Designing a minibinder against a PadR-type transcription regulator

The target is a transcription regulator PadR N-terminal domain-containing protein, possibly just one domain of it. The binder is a helical protein of 94 residues.

Target sequence: MPRSRKAREDRQSQWLKGVLDLAVLAALSREKSAYGYTLMASLAESGLDGIKGGTIYPLLSRLEDDGLVKSEWVTGDAGPPRKYFWLTPAGRAELAAGRDGWRAFSSTMTTALEG

Starting binder: SNFLNLTEEEEARSYDFYDLMDYYGEKDEELKKIAKEFFAIADDEDEESLKKKLKLAKKFYKIFLEIFGDDGEVSEETFEIFEEFIELIEKILQ

Predicted structure:
Amino acid sequence: MPRSRKAREDRQSQWLKGVLDLAVLAALSREKSAYGYTLMASLAESGLDGIKGGTIYPLLSRLEDDGLVKSEWVTGDAGPPRKYFWLTPAGRAELAAGRDGWRAFSSTMTTALEG
Amino acid sequence: SNFLNLTEEEEARSYDFYDLMDYYGEKDEELKKIAKEFFAIADDEDEESLKKKLKLAKKFYKIFLEIFGDDGEVSEETFEIFEEFIELIEKILQ
């Protein structure tokens, strides 16, 4: 039913808001460095489709302010400027800790939802 | 809340547009204010949010053209990205 499908999609969206930063750090770990489109494509390969620039750009800004990523503008001779991001050592540590935390949390939730 | 349905190519152009707002917003205080206001709009797909984004995108591009329109170092693709994004949102809102 359309209403049931929308409720499930809304729930997943709320869950994602709590862990999207980890997903972005993980994508940057896989890509070595990325700009917005490449990052979106990497997230989509993980099954995280439709994440918009209006969500990703403020998130990347916060991650940089927190010292977890760095950025650099890359301008081509005749192309538009593009901003590339990569993990700092602190970002790699945060990703490692977040991975461990997520494994524990997801295991707990799976057990709790068992029926 | 909105039925915005972008192709992968259209999504990629949206990211290019966001890069341009960020880049040129660091070069002019008025553009910076517009970009900040643009990025503060929630990433909702409803009509009201899209209308606000369109108005800001058009204002940004108008001022961008006044400042950089005759700058030989601005790529032709840069102008295309601005125009294509604006046209995309206009099409969605029609």
């Amino acid at each position: 039913m359309p209403r049931s499908r929308k409720a499930r999609e809304d729930r997943q969206s709320q869950w994602l808001k709590g862990v999207l930063d980890l997903a972005v750090l993980a994508a940057l770990s896989r890509e070595k460095s990325a700009y917005g489109y490449t990052l979106m494509a990497s997230l989509a390969e993980s099954g995280l489709d439709g994440i918009k620039g209006g969500t990703i750009y403020p998130l990347l800004s916060r991650l940089e302010d927190d010292g977890l990523v760095k950025s650099e503008w890359v301008t081509g001779d005749a192309g538009p400027p593009r901003k590339y991001f990569w993990l700092t050592p602190a970002g790699r540590a945060e990703l490692a800790a977040g991975r461990d935390g997520w494994r524990a949390f997801s295991s707990t939730m799976t057990t709790a939802l068992e029926g | 809340s909105n039925f915005l349905n972008l192709t992968e190519e259209e999504e990629a152009r949206s990211y290019d547009f966001y890069d341009l707002m960020d880049y040129y917003g660091e070069k002019d205080e008025e553009l910076k204010k517009i970009a900040k206001e643009f990025f503060a709009i929630a990433d909702d797909e409803d009509e009201e949010s899209l209308k606000k984004k369109l108005k800001l995108a058009k204002k940004f591009y108008k001022i961008f053209l006044e400042i950089f329109g005759d700058d030989g170092e601005v790529s032709e693709e840069t102008f295309e990205i601005f125009e294509e994004f604006i046209e995309l949102i206009e099409k969605i809102l029609q």

The site on the target includes helical residues such as Tyr37, Met40, Gly53 and Tyr57, the strand residues Trp73, Arg82 and Lys83, and loops bearing Lys52, Pro80 and Pro81. The binder meets it mainly through helix 1. All structures and outcomes here are predictions from a modelled interface, not measurements. Each variant makes one swap in the baseline, the best binder so far, and is compared with it.

1. Problem: What does Glu77→Asp do in the binder's helix 4? Solution: The variant outperforms the start in silico and becomes the baseline. Glutamate rests against target Pro80, whereas the shorter aspartate keeps the charge and only grazes target Gly79 and Pro80. Binder Asp16 and Leu20 now reach that proline, so a smaller side chain may let the target's loop settle against helix 1.

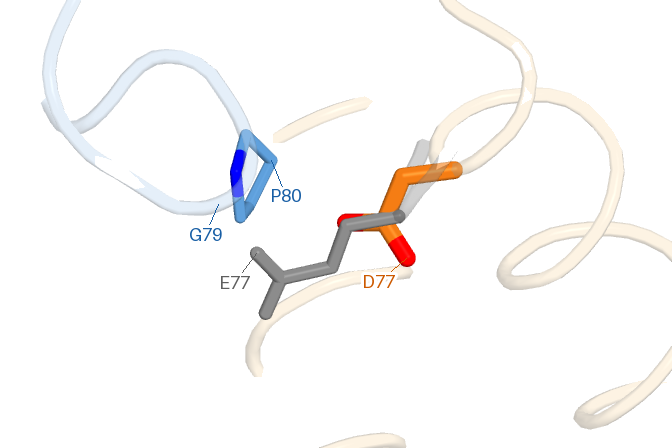
Glu77→Asp beside target Gly79 and Pro80, with the old side chain in gray, the new one in orange and target residues in blue. Throughout, dashed lines are the polar contacts of just the one model drawn; a bond that most other predictions lack is treated as absent in the text.

2. Problem: How does Asp16→Ile in helix 1 fare? Solution: The modelled interface deteriorates, and Asp16 stays. Aspartate touches target Pro80 and forms a salt bridge with target Arg82. Isoleucine contacts both but cannot pair with the arginine's positive charge, which probably accounts for the loss.

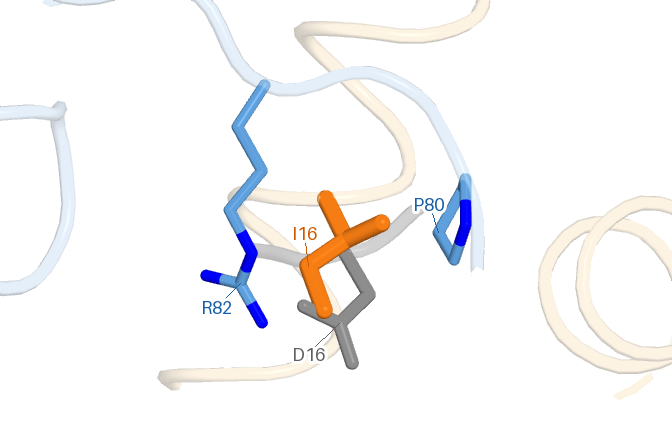
Asp16→Ile with target Pro80 and Arg82.

3. Problem: What follows from Phe3→Glu in the binder's N-terminal loop? Solution: The swap is predicted to be deleterious and is dropped. An aromatic ring gives way to an acid, but neither has a lasting contact with the target, so the contacts leave this result unexplained.

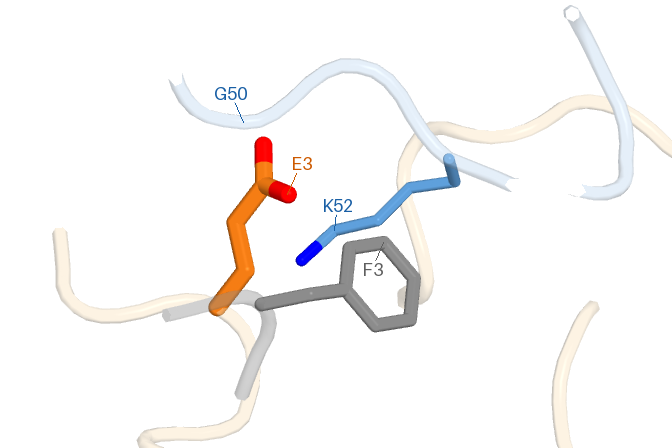
Phe3→Glu near target Gly50 and Lys52, with the old binder superimposed on the new pose.

4. Problem: What is the effect of Glu8→Pro, just before helix 1? Solution: This variant is more likely to bind, by the model, and Pro8 joins the baseline. Glutamate hardly reaches target Tyr37, while the proline's backbone accepts a hydrogen bond from it. The backbone of binder Leu4 also bonds to target Lys52, and binder Tyr15 and Asp16 engage target Tyr35, although some contact with target Pro80 goes. Proline restricts the backbone and may steady the entry into the helix.

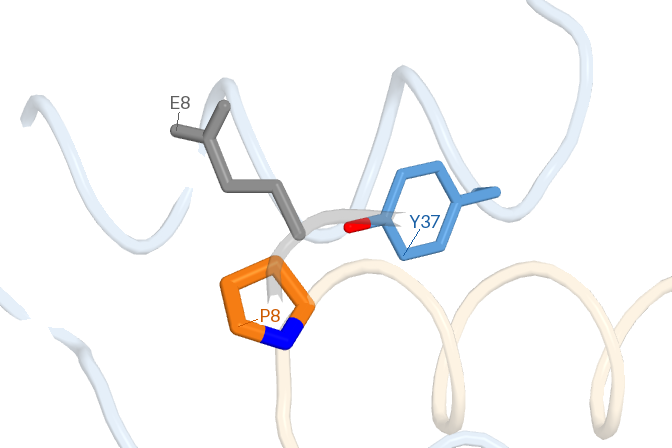
Glu8→Pro next to target Tyr37.

5. Problem: What happens with Ser75→Thr, in the loop before helix 4? Solution: It underperforms by a wide margin in silico, so serine remains. Serine skims target Gly79 and Pro80, and threonine, with its extra methyl group, skims target Asp77 and Gly79. Farther away, binder Leu4 and Pro8 lose their backbone hydrogen bonds to the target. The faint local contacts do not explain so large a drop.

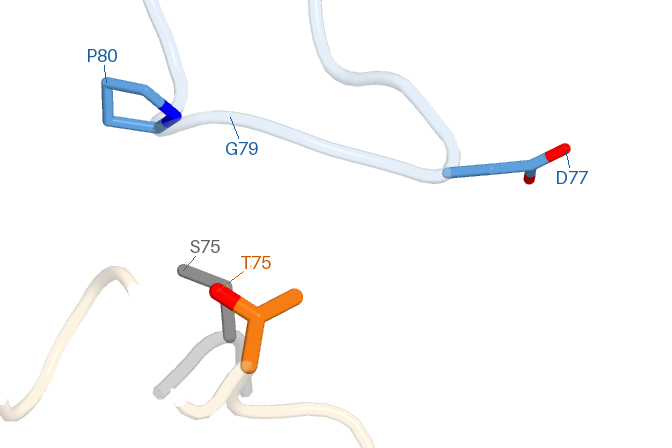
Ser75→Thr with target Asp77, Gly79 and Pro80.

6. Problem: How does the design respond to Tyr23→Met in helix 1? Solution: The swap is predicted to be strongly deleterious, and Tyr23 is retained. Tyrosine lies against target Trp73, Thr75 and Pro81, and aromatic rings generally fit well against tryptophan and proline. The methionine variant cannot be placed reliably on the target, so its contacts are unknown and loss of the ring is only a tentative explanation.

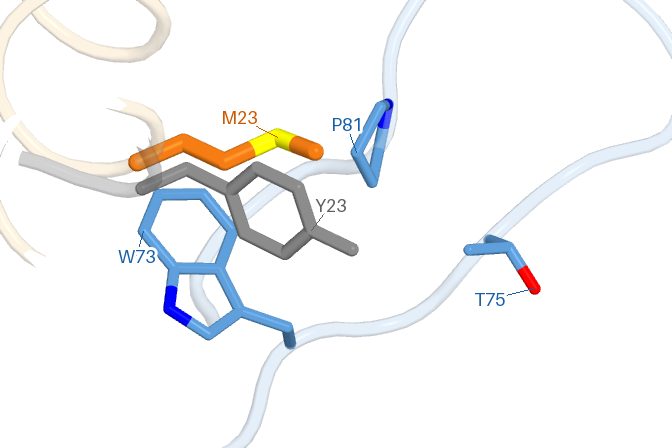
Tyr23→Met with target Trp73, Thr75 and Pro81.

7. Problem: What comes of Tyr18→Ser, also in helix 1? Solution: By the model, the variant is far less likely to bind, and it is set aside. Tyrosine covers target Gly53, Gly54 and Tyr57, while serine reaches only the last. Glycines expose a flat patch of backbone that a ring can cover, and serine is probably too small to do so.

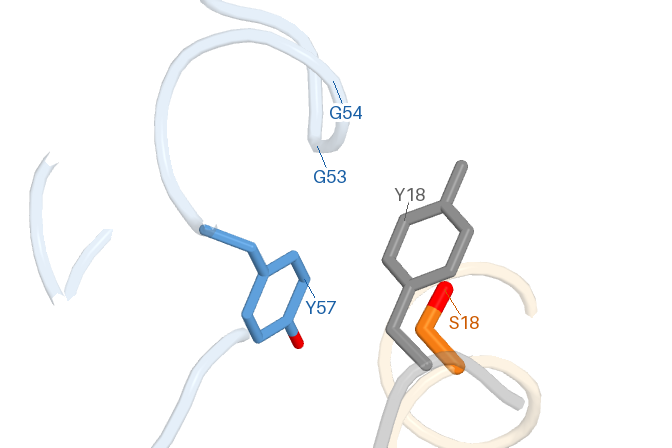
Tyr18→Ser beside target Gly53, Gly54 and Tyr57.

8. Problem: Where does Tyr15→Ala in helix 1 leave the design? Solution: The modelled interface deteriorates sharply, and the baseline stands. Tyrosine sits among target Tyr35, Gly36, Tyr37, Met40, Gly53 and Tyr57. Alanine has only a contact with target Tyr37 and a backbone hydrogen bond to target Tyr57. Its lone methyl group presumably leaves this largely nonpolar pocket underfilled.

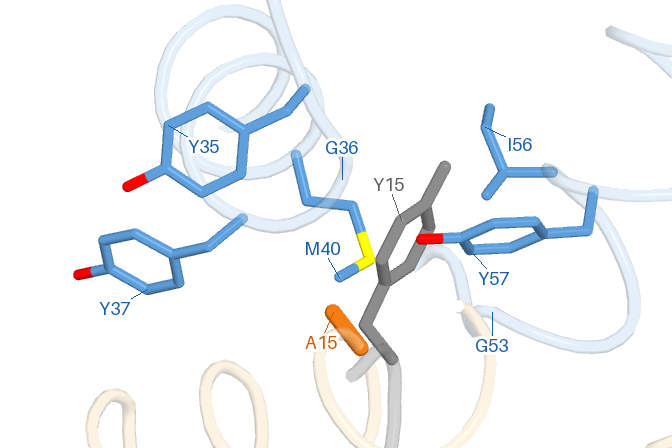
Tyr15→Ala among target Tyr35, Gly36, Tyr37, Met40, Gly53, Ile56 and Tyr57.

9. Problem: How does Glu11→Leu, early in helix 1, compare? Solution: It underperforms in silico and is not kept. Glutamate touches target Tyr37 and Met40 and hydrogen-bonds to the backbone of target Gly53. Leucine still meets target Met40 and adds target Gly50, Ile51 and Lys52, but its side chain cannot hydrogen-bond. The backbone bonds from binder Leu4 and Pro8 also disappear, and the new packing seems not to repay these polar losses.

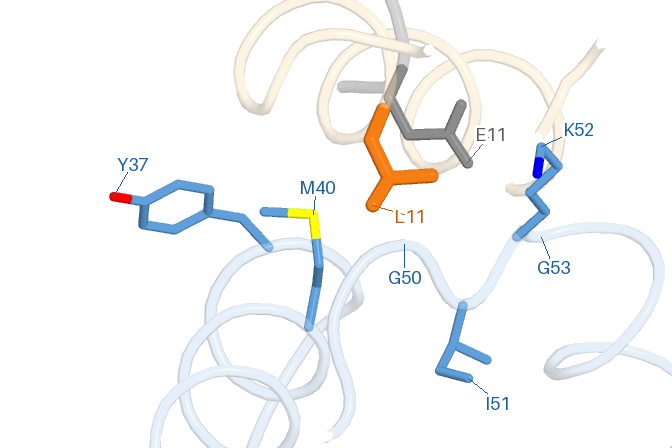
Glu11→Leu with target Tyr37, Met40, Gly50, Ile51, Lys52 and Gly53.

10. Problem: What does Tyr15→Met do in helix 1? Solution: The modelled interface improves, and Met15 enters the baseline. Methionine gives up target Tyr35 and Tyr37, keeps target Gly36, Met40, Gly53 and Tyr57, and newly reaches target Ile56. A flexible nonpolar chain may follow the pocket more closely than a rigid ring. Hydrogen bonds shift too: binder Asn5 takes over from Leu4 at target Lys52, and binder Glu9 from Pro8 at target Tyr37.

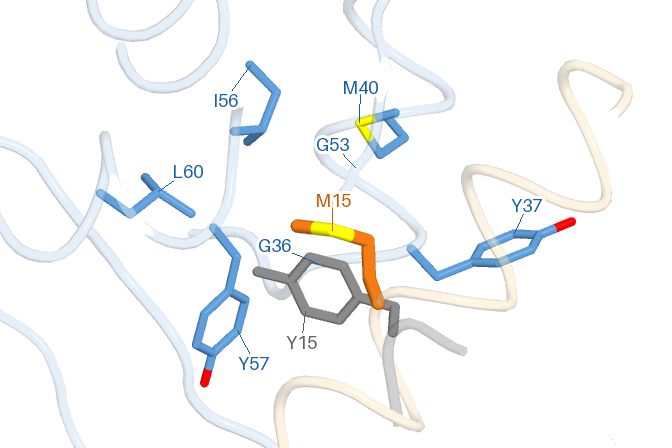
Tyr15→Met among target Gly36, Tyr37, Met40, Gly53, Ile56, Tyr57 and Leu60.

11. Problem: What results from Glu45→Asp, in the loop after helix 2? Solution: The swap is predicted to be neutral, so Glu45 stays. Both acids contact target Lys52, and aspartate adds a salt bridge to it. Such a bridge may gain little where water competes for the charges.

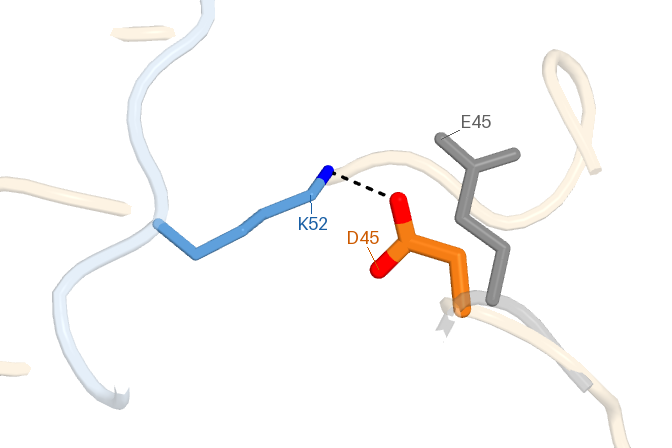
Glu45→Asp next to target Lys52.

12. Problem: How does Lys53→Ile in the binder's helix 3 fare? Solution: In silico it performs about as well as the baseline, which is unchanged. Neither side chain makes a persistent contact with the target, which probably explains why trading a charge for a nonpolar group matters little, despite some shifted contacts elsewhere.

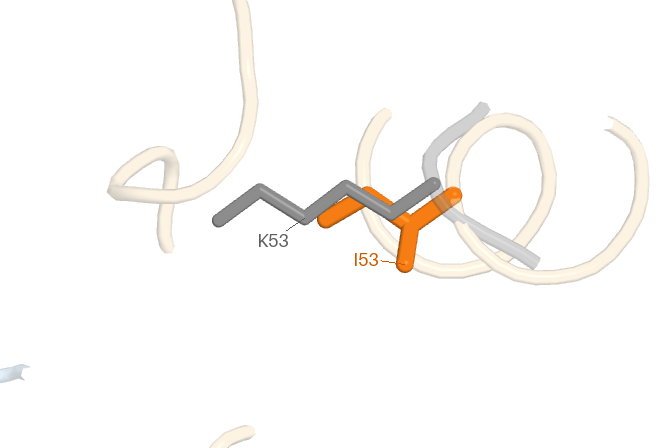
Lys53→Ile, with no target residue near enough to be drawn.

13. Problem: What does Tyr23→Met do now that the binder carries Met15? Solution: It again underperforms heavily in silico and is discarded. Methionine reaches target Trp73 and Pro81 but misses target Thr75, which tyrosine also touches. Binder Asn5 and Glu9 lose their hydrogen bonds to the target as well. Together, the two results suggest that this surface suits a broad ring.

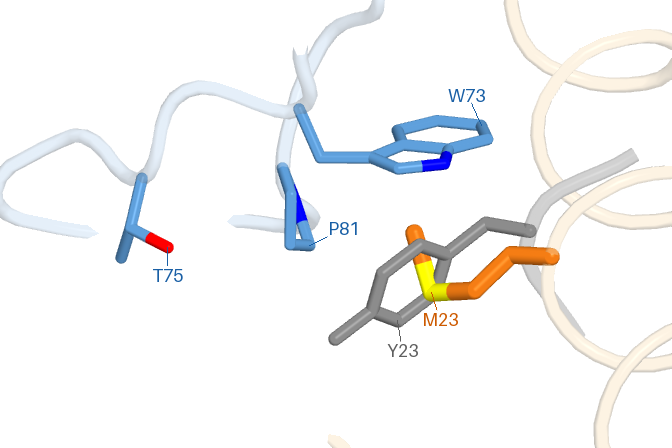
Tyr23→Met beside target Trp73, Thr75 and Pro81.

14. Problem: What is the effect of Asp19→Pro in helix 1? Solution: Binding becomes much less likely, by the model, and Asp19 remains. Aspartate hydrogen-bonds to target Tyr57 and the backbone of target Lys83 while touching target Trp73 and Arg82. Proline contacts target Tyr35, Tyr57 and Trp73 but makes neither bond. Lacking a backbone amide hydrogen, it may also distort the middle of the helix.

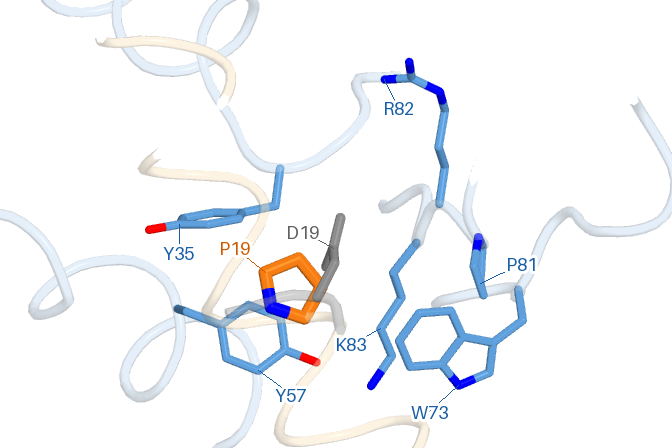
Asp19→Pro with target Tyr35, Tyr57, Trp73, Pro81, Arg82 and Lys83.

15. Problem: What follows from Met15→His in helix 1? Solution: The modelled interface deteriorates greatly, so methionine is kept. Histidine retains target Gly36 and Tyr57 but loses target Met40, Gly53 and Ile56. Its compact polar ring probably fills the pocket less well than either methionine or tyrosine.

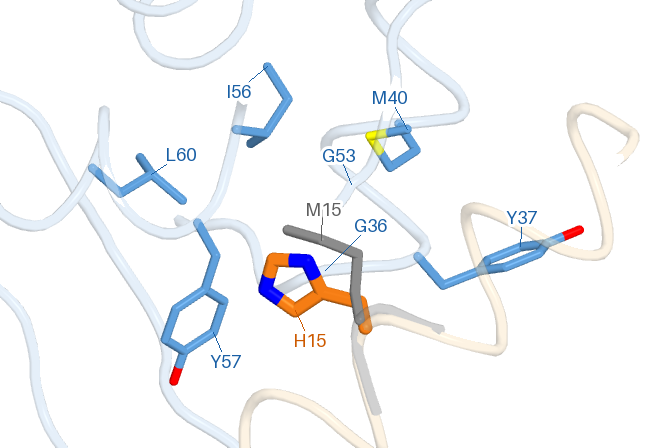
Met15→His among target Gly36, Tyr37, Met40, Gly53, Ile56, Tyr57 and Leu60.

16. Problem: How does the loop swap Ser75→Thr behave with binder Met15 in place? Solution: This time it is predicted to be neutral, and serine stays. Both residues rest against target Gly79, though binder Asn5 loses its hydrogen bond to target Lys52. The contrast with variant 5 suggests that this swap's effect depends on the rest of the binder.

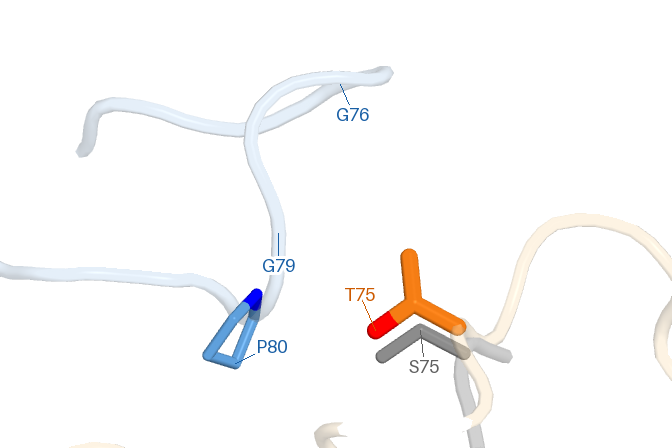
Ser75→Thr with target Gly76, Gly79 and Pro80.

The best design overall is variant 10, which carries Glu77→Asp, Glu8→Pro and Tyr15→Met. It far outperforms the start in silico, and its interface is predicted with confidence.

Final binder: SNFLNLTPEEEARSMDFYDLMDYYGEKDEELKKIAKEFFAIADDEDEESLKKKLKLAKKFYKIFLEIFGDDGEVSEDTFEIFEEFIELIEKILQ

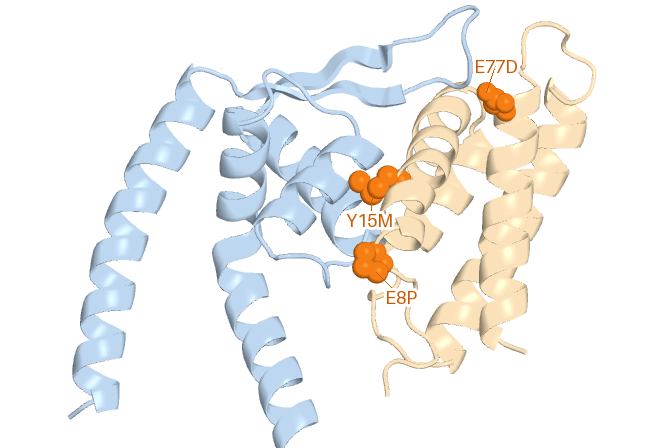
The whole final complex, with the target in pale blue, the binder in pale orange and the side chains that differ from the start as orange spheres.

Against this target, the predictions favor an interface carried by the binder's helix 1. Position 15 needs a sizeable, mostly nonpolar side chain for the pocket around target Met40 and Ile56, with methionine ahead of tyrosine. Tyrosine is favored at position 18, over the target's glycines, and at position 23, against target Trp73, Thr75 and Pro81. Acids at positions 11, 16 and 19 are preferred to the nonpolar replacements tried, probably for their polar contacts. At the edges, the model favors binder Pro8 ahead of helix 1 and the short binder Asp77 beside target Pro80. Binder Asp22, Phe39 and Asp43 also contact the target but are untested.

The predictions argue against alanine or histidine at binder position 15, serine at 18, proline at 19 and methionine at 23. Glutamate at 3 is disfavored for no evident reason, threonine at 75 is neutral at best, and the swaps tried at 45 and 53 make little predicted difference.